Antibody Fv designs against ribosomal protein eS6

The target is small ribosomal subunit protein eS6 from Methanosphaerula palustris: MVEFKIILSDTRTGHSYKMDVSGGAAGALIGKRVGTEIDAAPLGLNGYKILITGASDRNGTPSRRDLPGSGRRGLLLAGGVGFNPKEDGQRARKSIRGNEITADFVQINAKVATYGEKSLDELLAAPAAAAE

The starting Fv, with each chain numbered sequentially: VH: QVQLVQSGAEVKKPGASVKVSCKASGYTSTNAYFEWVRQAPRQGLEWMGEIYLRTGITRLNQKFKDRVTMTRDTSTSTVYMELSSLRSEDTAVYYCARTNAVGQADYWGQGTLVTVSS VL: DIVMTQTPLSLSVTPGQPASISCRSSQSLDEDFVGPLLYWYLHKPGQPPQLLIYEVSKRASGVPDRFSGSGSGTDFTLKISRVEAEDVGVYYCMQEFLIYSTFGGGTKVEIK

The predicted pose of the binder on its target:
């Protein structure tokens, strides 16, 4: 079963919200790309659009917005253009995922791009009163 | 006013299992994470895992993943933690906790002492 | 696994004086466009733990403003501007990174 933890940032209030999705809601995220806006209605956030800002797989390997595809790659990172303040021997191999979300991701970071009618507190945060 | 009430203290032999319950009252939302945290004598707090009430999705500390099972019953707002293959090192107070989705407040159970002795 | 190292292990503080507790993670807790999910708890004997700070610097409901948190990357700090008798206990940082949570080893705060 495909499952994700979503950390959704509301930049207007400065709060972050946690939610898990599975099944059809999680399926709606498969194939979406980091750096794009998506319709959040399948996530229970009717009227919202969210910008996917990051994602990570079960090994902690982050997705990179500018790397197409879904595969994991080892990249050597050496420093800036023109002059490197570190010696050449200080390159590090980093494991990086492409920008496309697949079933082996575990966490998706996003921020609100378009707000729906109900607040995120109503949809996600406020505890319901006890049943009477 | 949310209250979490845990099951009572348990005494177990090495190799047995224990199942601790945590019932939430004054709270019916299923958008809730329940955490399990333990503290052994003279030790710090140790995160064991979490369960998301709506879906039953669990995330477990790798130290325990082969020995711990977390479940929930949404109709009674109750979560359970079962720890198997008990060792003397598992003697601890086991807490359940619930945080709201933004982390602004938390609610903790009273703790359940589990003693593992031969 | 991310290791959270707290310093000092204990503090003895004169009432009304400030206290500062450090928490360092074994790897950066920064994420793309999401602030670190870093928490501070107070655990008094005979009571469950109590949340003080969430998301590095945000005070939980009912927590006095003498408590403040700060930090980024691997280094985080809890400050108590004026320690009171009710602040005695063991303070823990906790992180939530990539679906896992880890507590620091704790800092005991006492009144001298």
């Amino acid at each position: 079963m495909v499952e994700f933890k979503i950390i959704l940032s509301d930049t207007r209030t400065g709060h972050s919200y946690k939610m898990d999705v599975s099944g059809g809601a999680a399926g709606a995220l498969i194939g979406k790309r980091v750096g794009t806006e998506i319709d959040a209605a399948p996530l229970g956030l009717n009227g919202y659009k969210i910008l996917i800002t990051g994602a990570s797989d079960r090994n902690g390997t982050p997705s990179r917005r500018d790397l197409p595809g879904s595969g994991r790659r080892g990249l050597l990172l050496a420093g800036g253009v023109g002059f490197n303040p570190k010696e050449d021997g200080q390159r590090a191999r980093k494991s990086i995922r492409g920008n496309e979300i697949t079933a082996d991701f575990v966490q998706i970071n996003a921020k609100v791009a378009t707000y729906g009618e109900k607040s995120l507190d109503e949809l996600l945060a406020a505890p319901a009163a006890a049943a009477e | 006013q949310v209250q979490l009430v845990q099951s009572g203290a348990e005494v177990k032999k090495p190799g047995a299992s224990v199942k601790v319950s945590c019932k939430a009252s004054g709270y019916t939302s299923t958008n809730a994470y329940f955490e399990w945290v333990r503290q052994a004598p003279r030790q710090g707090l140790e995160w064991m895992g979490e369960i998301y009430l709506r879906t039953g999705i669990t995330r477990l500390n790798q130290k325990f993943k082969d020995r711990v099972t977390m479940t929930r019953d949404t109709s009674t707002s109750t979560v359970y933690m079962e720890l198997s293959s008990l060792r003397s090192e598992d003697t601890a107070v086991y807490y359940c906790a619930r945080t709201n989705a933004v982390g602004q407040a938390d609610y903790w159970g009273q703790g359940t002492l589990v003693t593992v002795s031969s | 696994d991310i290791v959270m190292t707290q310093t000092p292990l204990s503090l003895s503080v004169t009432p009304g004086q400030p206290a500062s507790i450090s928490c360092r993670s074994s790897q950066s807790l920064d994420e793309d466009f999401v602030g670190p999910l870093l928490y501070w708890y107070l655990h008094k004997p005979g009571q469950p733990p109590q949340l003080l700070i969430y998301e590095v610097s945000k005070r939980a409901s009912g927590v006095p403003d003498r408590f403040s948190g700060s930090g980024s990357g691997t280094d985080f700090t809890l400050k108590i501007s004026r320690v009171e008798a009710e602040d005695v206990g063991v303070y823990y940082c906790m992180q939530e990174f990539l679906i896992y949570s880890t507590f620091g080893g704790g800092t005991k705060v006492e009144i001298k």

All structures and outcomes here come from prediction, not from measurement.

1. Light-chain E31S with F33N gives a slight gain in predicted affinity. The glutamate hydrogen-bonds to target Q107 and N109, whereas serine only grazes N109, and asparagine rests against target T53 as phenylalanine does. Losing hydrogen bonds does not explain a gain, but both replacements enter the working design.

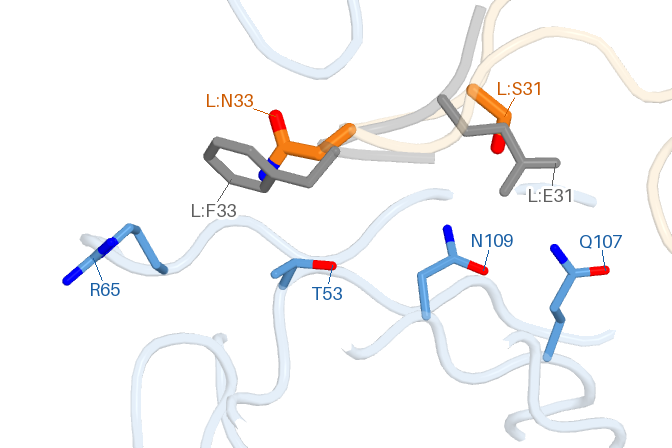
Light-chain F33N and E31S beside target T53, Q107 and N109, with old side chains gray, new ones orange and target residues blue. Throughout, dashed lines are the polar contacts of just the one model drawn; some don't hold up in repeat predictions, and the text doesn't count them.

2. With light-chain D32F and E96D, binding is expected to decrease. Phenylalanine lies against target G54, P62, S63 and V81, where the original aspartate makes only glancing contact. The shortened acid at light-chain 96 still pairs with target K5 and K18, but heavy-chain E50 and Y33 lose hold of K5, which may outweigh the added packing. Neither replacement is kept.

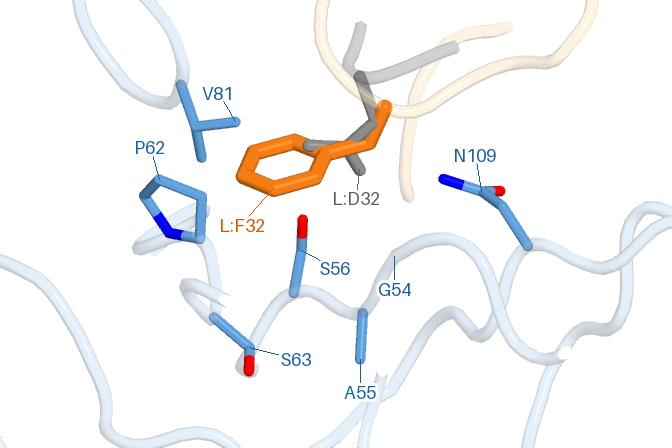
Light-chain D32F with target G54, P62, S63 and V81.

3. Light-chain S31D and E96D leave the Fv a far weaker predicted binder, and both are dropped. In the working design, the serine brushes target N109 and the glutamate forms salt bridges with target K5 and K18. The new design cannot be placed reliably, so its contacts offer no explanation. E96D now features in two losses, hinting that glutamate's reach matters.

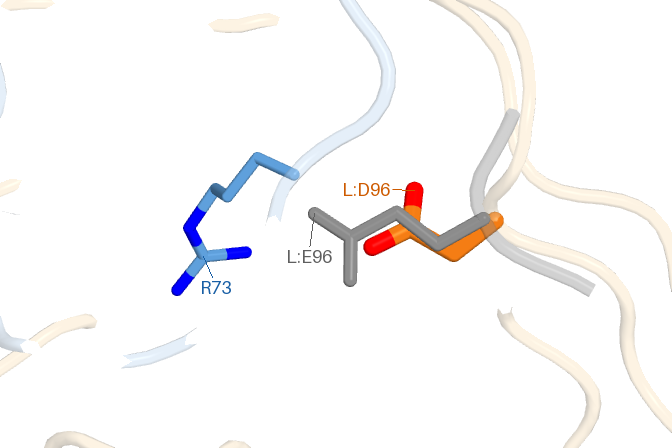
Light-chain E96D near target R73, with the earlier binder superimposed on the new pose.

4. As a result of heavy-chain I57T and A101P, predicted affinity is lost. Isoleucine touches target E3 and D20, while threonine adds a hydrogen bond to E3 and leaves D20. Proline preserves alanine's backbone hydrogen bond to target K18 and its contact with A125, but gives up L124. Reduced packing could be the cost, from either replacement. The working design stands.

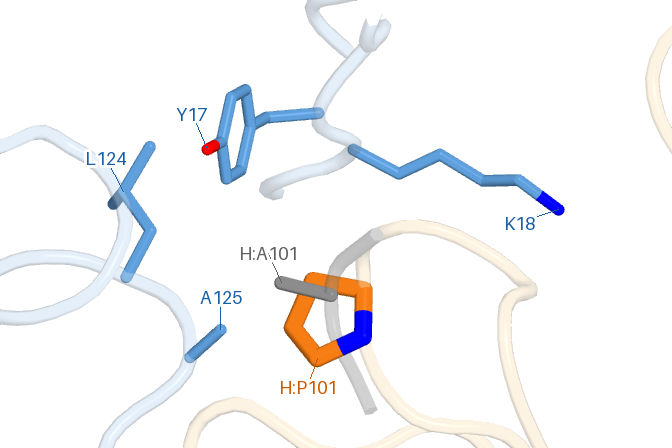
Heavy-chain A101P with target Y17, K18, L124 and A125.

5. The design carrying heavy-chain V102Y and light-chain K58N is modelled as a weaker binder and is set aside. Tyrosine keeps valine's contacts with target H15 and Y17, reaches A125 and hydrogen-bonds to D121. However, asparagine lacks lysine's hydrogen bond to the target G14 backbone, and heavy-chain Q104 loses its bond to target H15. The tyrosine need not be the cause.

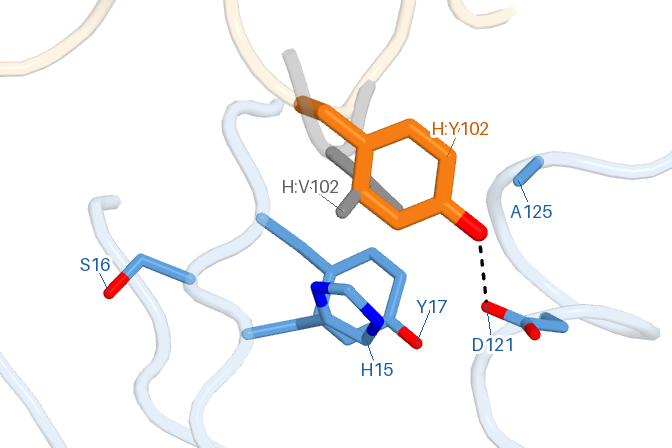
Heavy-chain V102Y with target H15, Y17, D121 and A125.

6. Heavy-chain A101P and V102R with light-chain N33Y bring a slight gain in predicted affinity, and all are carried forward. Arginine covers target H15 and Y17 as valine does, adding a hydrogen bond to H15 and a salt bridge to D121, although heavy-chain Q104 loses its H15 bond. A long side chain with a positive tip plausibly suits these rings beside an acid, but its effect is not isolated. Proline again keeps the bond to target K18 and leaves L124, while tyrosine takes over asparagine's contact with target T53.

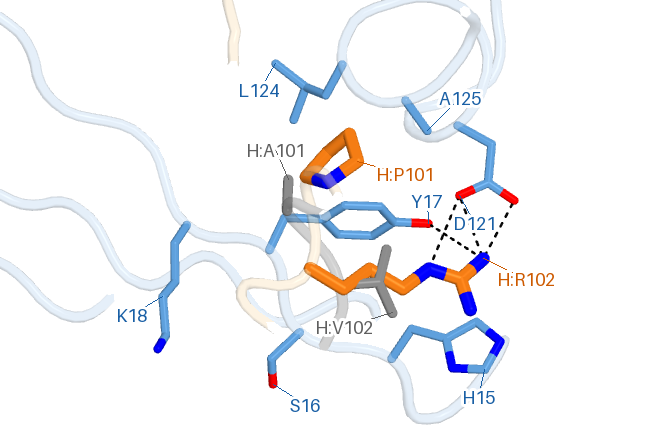
Heavy-chain V102R and A101P with target H15, Y17, K18 and D121.

7. Once heavy-chain Y52K and G103E are introduced, binding is expected to fall sharply. Beforehand, the tyrosine lies against target D20 and the glycine skims target K18; afterwards, there is no dependable model of the complex. Both new charges look complementary on paper, so losing the ring or crowding the glycine's position may matter more. Neither is retained.

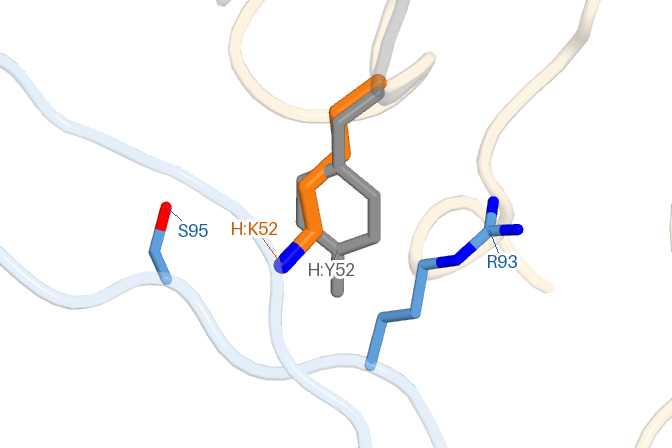
Heavy-chain Y52K near target R93 and S95, with the earlier binder superimposed on the new pose.

8. Light-chain S31K, D32E and L37W leave the Fv about an equally good binder in the prediction. Lysine forfeits serine's hydrogen bond to target N109, and glutamate trades aspartate's packing against target G54 and V81 for a backbone hydrogen bond to N109. Tryptophan settles against target I7 and S16, where leucine only brushes I7 and K18. Gains and losses seem to cancel, and the working design is unchanged.

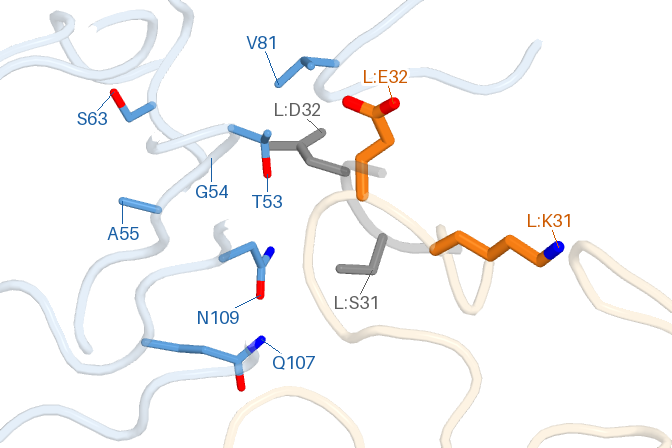
Light-chain D32E and S31K with target G54, V81, Q107 and N109.

9. With light-chain Y33F and I99D, much of the predicted affinity is lost, and the pair is discarded. The tyrosine contacts target T53 and the isoleucine contacts target K5 and V106, but the new pose is too uncertain to read. Since the starting Fv accommodates phenylalanine at light-chain 33, the likelier culprit is aspartate, which would put a charge against hydrophobic target V106.

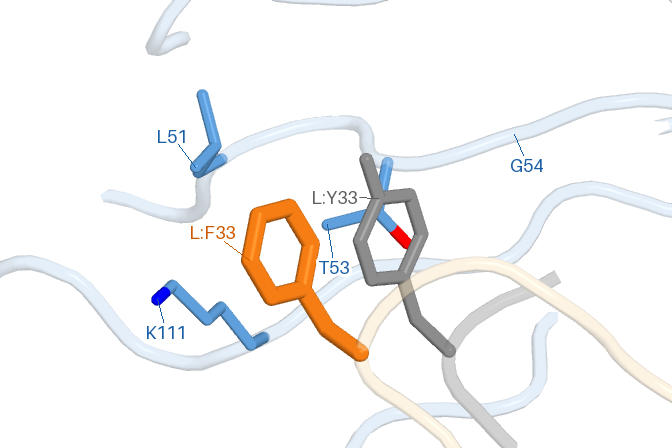
Light-chain Y33F with target L51, T53, G54 and K111.

10. The design with heavy-chain Y33R and light-chain L98Q is computed to be a far weaker binder and is not kept. The tyrosine spans target K5, K18, M19 and D20, hydrogen-bonding to both the backbone and side chain of D20. The leucine sits against target S56 and G60. No trustworthy pose emerges without them. Arginine near two target lysines is probably unfavorable, though losing the leucine may also contribute.

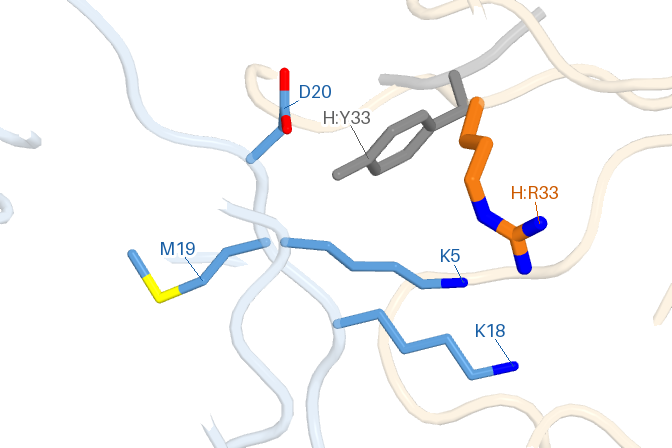
Heavy-chain Y33R with target K5, K18, M19 and D20.

11. Heavy-chain I57T with light-chain F97Y yields a gain in predicted affinity, and both join the working design. Threonine keeps isoleucine's contact with target E3 and loses D20, while neither ring at light-chain 97 touches the target consistently. The contacts do not explain this result. Because I57T also appears in the weaker design 4, an indirect effect of F97Y on its loop is possible.

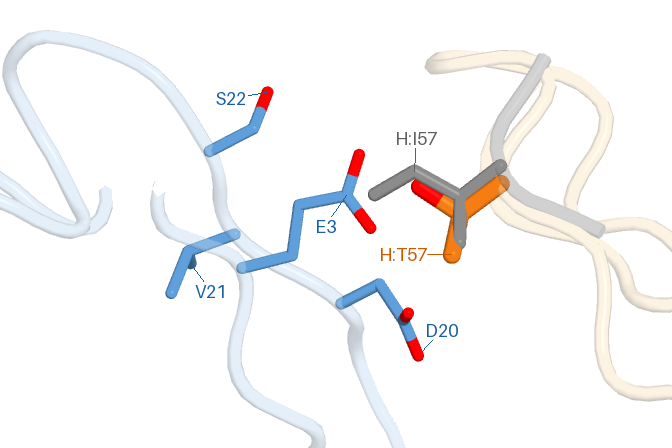
Heavy-chain I57T with target E3, D20, V21 and S22.

12. With heavy-chain T28R and light-chain S31H and Y33N, binding is expected to decrease, so the working design stays. Arginine, like threonine, only grazes the target's C-terminal tail. Histidine hydrogen-bonds to target Q107 in place of serine's bond to N109, and asparagine stays against target T53, adding a bond to its backbone. Elsewhere, light-chain Y39 loses its hydrogen bond to target K18, which may contribute to the decline.

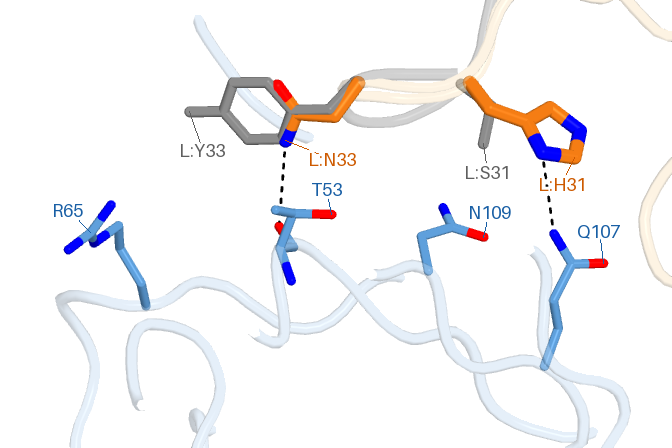
Light-chain Y33N and S31H with target T53, R65, Q107 and N109.

13. Heavy-chain N31R with light-chain D32G and K58N leaves the Fv a weaker predicted binder. Arginine touches target L124 but lacks the original hydrogen bond to its backbone. Glycine abandons aspartate's contacts with target G54, V81 and N109, and K58N again removes the bond to target G14. Each replacement sacrifices a hydrogen bond, so any could be responsible, and none is kept.

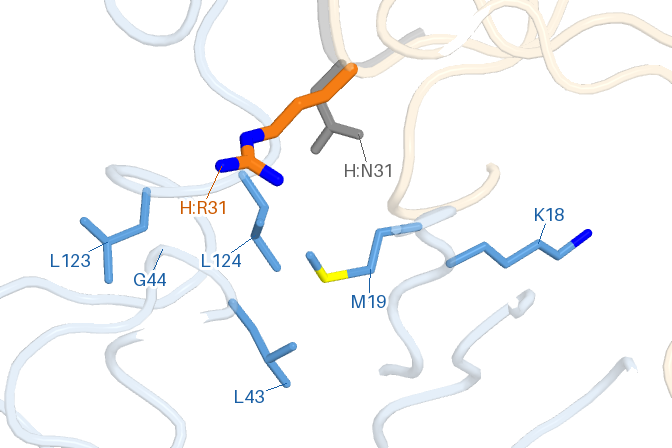
Heavy-chain N31R with target M19, L123 and L124.

14. As a result of light-chain S31D and G35N, predicted affinity drops steeply, and both are rejected. Aspartate hydrogen-bonds to target N109 as serine does, and asparagine brushes target G14 where glycine has no lasting contact. Light-chain D32 loses target V81 and heavy-chain Y33 loses target M19, but these shifts hardly explain so large a loss. Adjacent aspartates, or removal of the flexible glycine, may strain the loop.

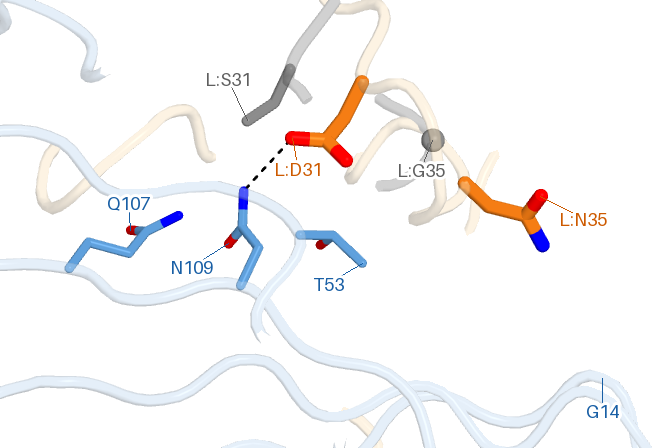
Light-chain S31D and G35N with target G14, T53, Q107 and N109.

The best overall is design 11: VH: QVQLVQSGAEVKKPGASVKVSCKASGYTSTNAYFEWVRQAPRQGLEWMGEIYLRTGTTRLNQKFKDRVTMTRDTSTSTVYMELSSLRSEDTAVYYCARTNPRGQADYWGQGTLVTVSS VL: DIVMTQTPLSLSVTPGQPASISCRSSQSLDSDYVGPLLYWYLHKPGQPPQLLIYEVSKRASGVPDRFSGSGSGTDFTLKISRVEAEDVGVYYCMQEYLIYSTFGGGTKVEIK

It differs from the start by heavy-chain I57T, A101P and V102R and light-chain E31S, F33Y and F97Y. It is predicted to bind far better than the starting Fv, with moderate confidence in the modelled interface.

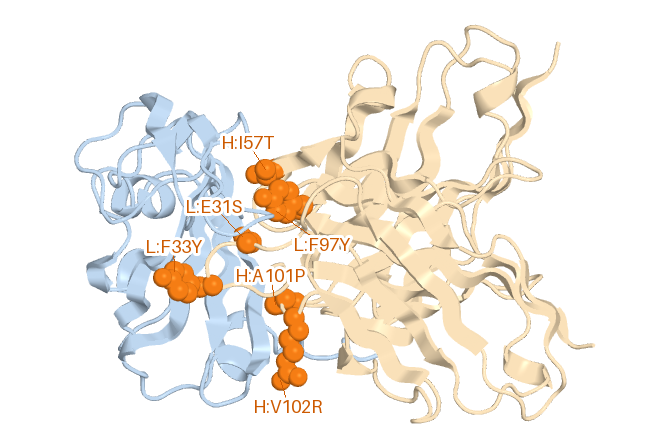
The final complex, with the target pale blue, the binder pale orange and side chains that differ from the start as orange spheres.

The predictions favor a binder built around target K5, K18 and D20. Heavy-chain Y33 spans them, with heavy-chain Y52 and R59 beside D20, while heavy-chain E50 and light-chain E96 supply long acidic side chains for the lysines. The backbone at heavy-chain 101 bonds to target K18, and arginine at heavy-chain 102 appears to suit target H15, Y17 and D121. On the light chain, the favored set is a small, neutral S31, an acid at 32, K58 reaching the target backbone, and hydrophobic V34, L98 and I99. Light-chain Y97 with heavy-chain T57 is also favored, for unclear reasons.

The predictions argue against aspartate at light-chain 31 or 96 and asparagine at light-chain 58, each present in two weaker designs. They also disfavor designs that put charges in place of heavy-chain Y33, Y52 or G103 or light-chain I99. Every replacement comes with at least one other, so these preferences are firmer for the combinations than for any single residue.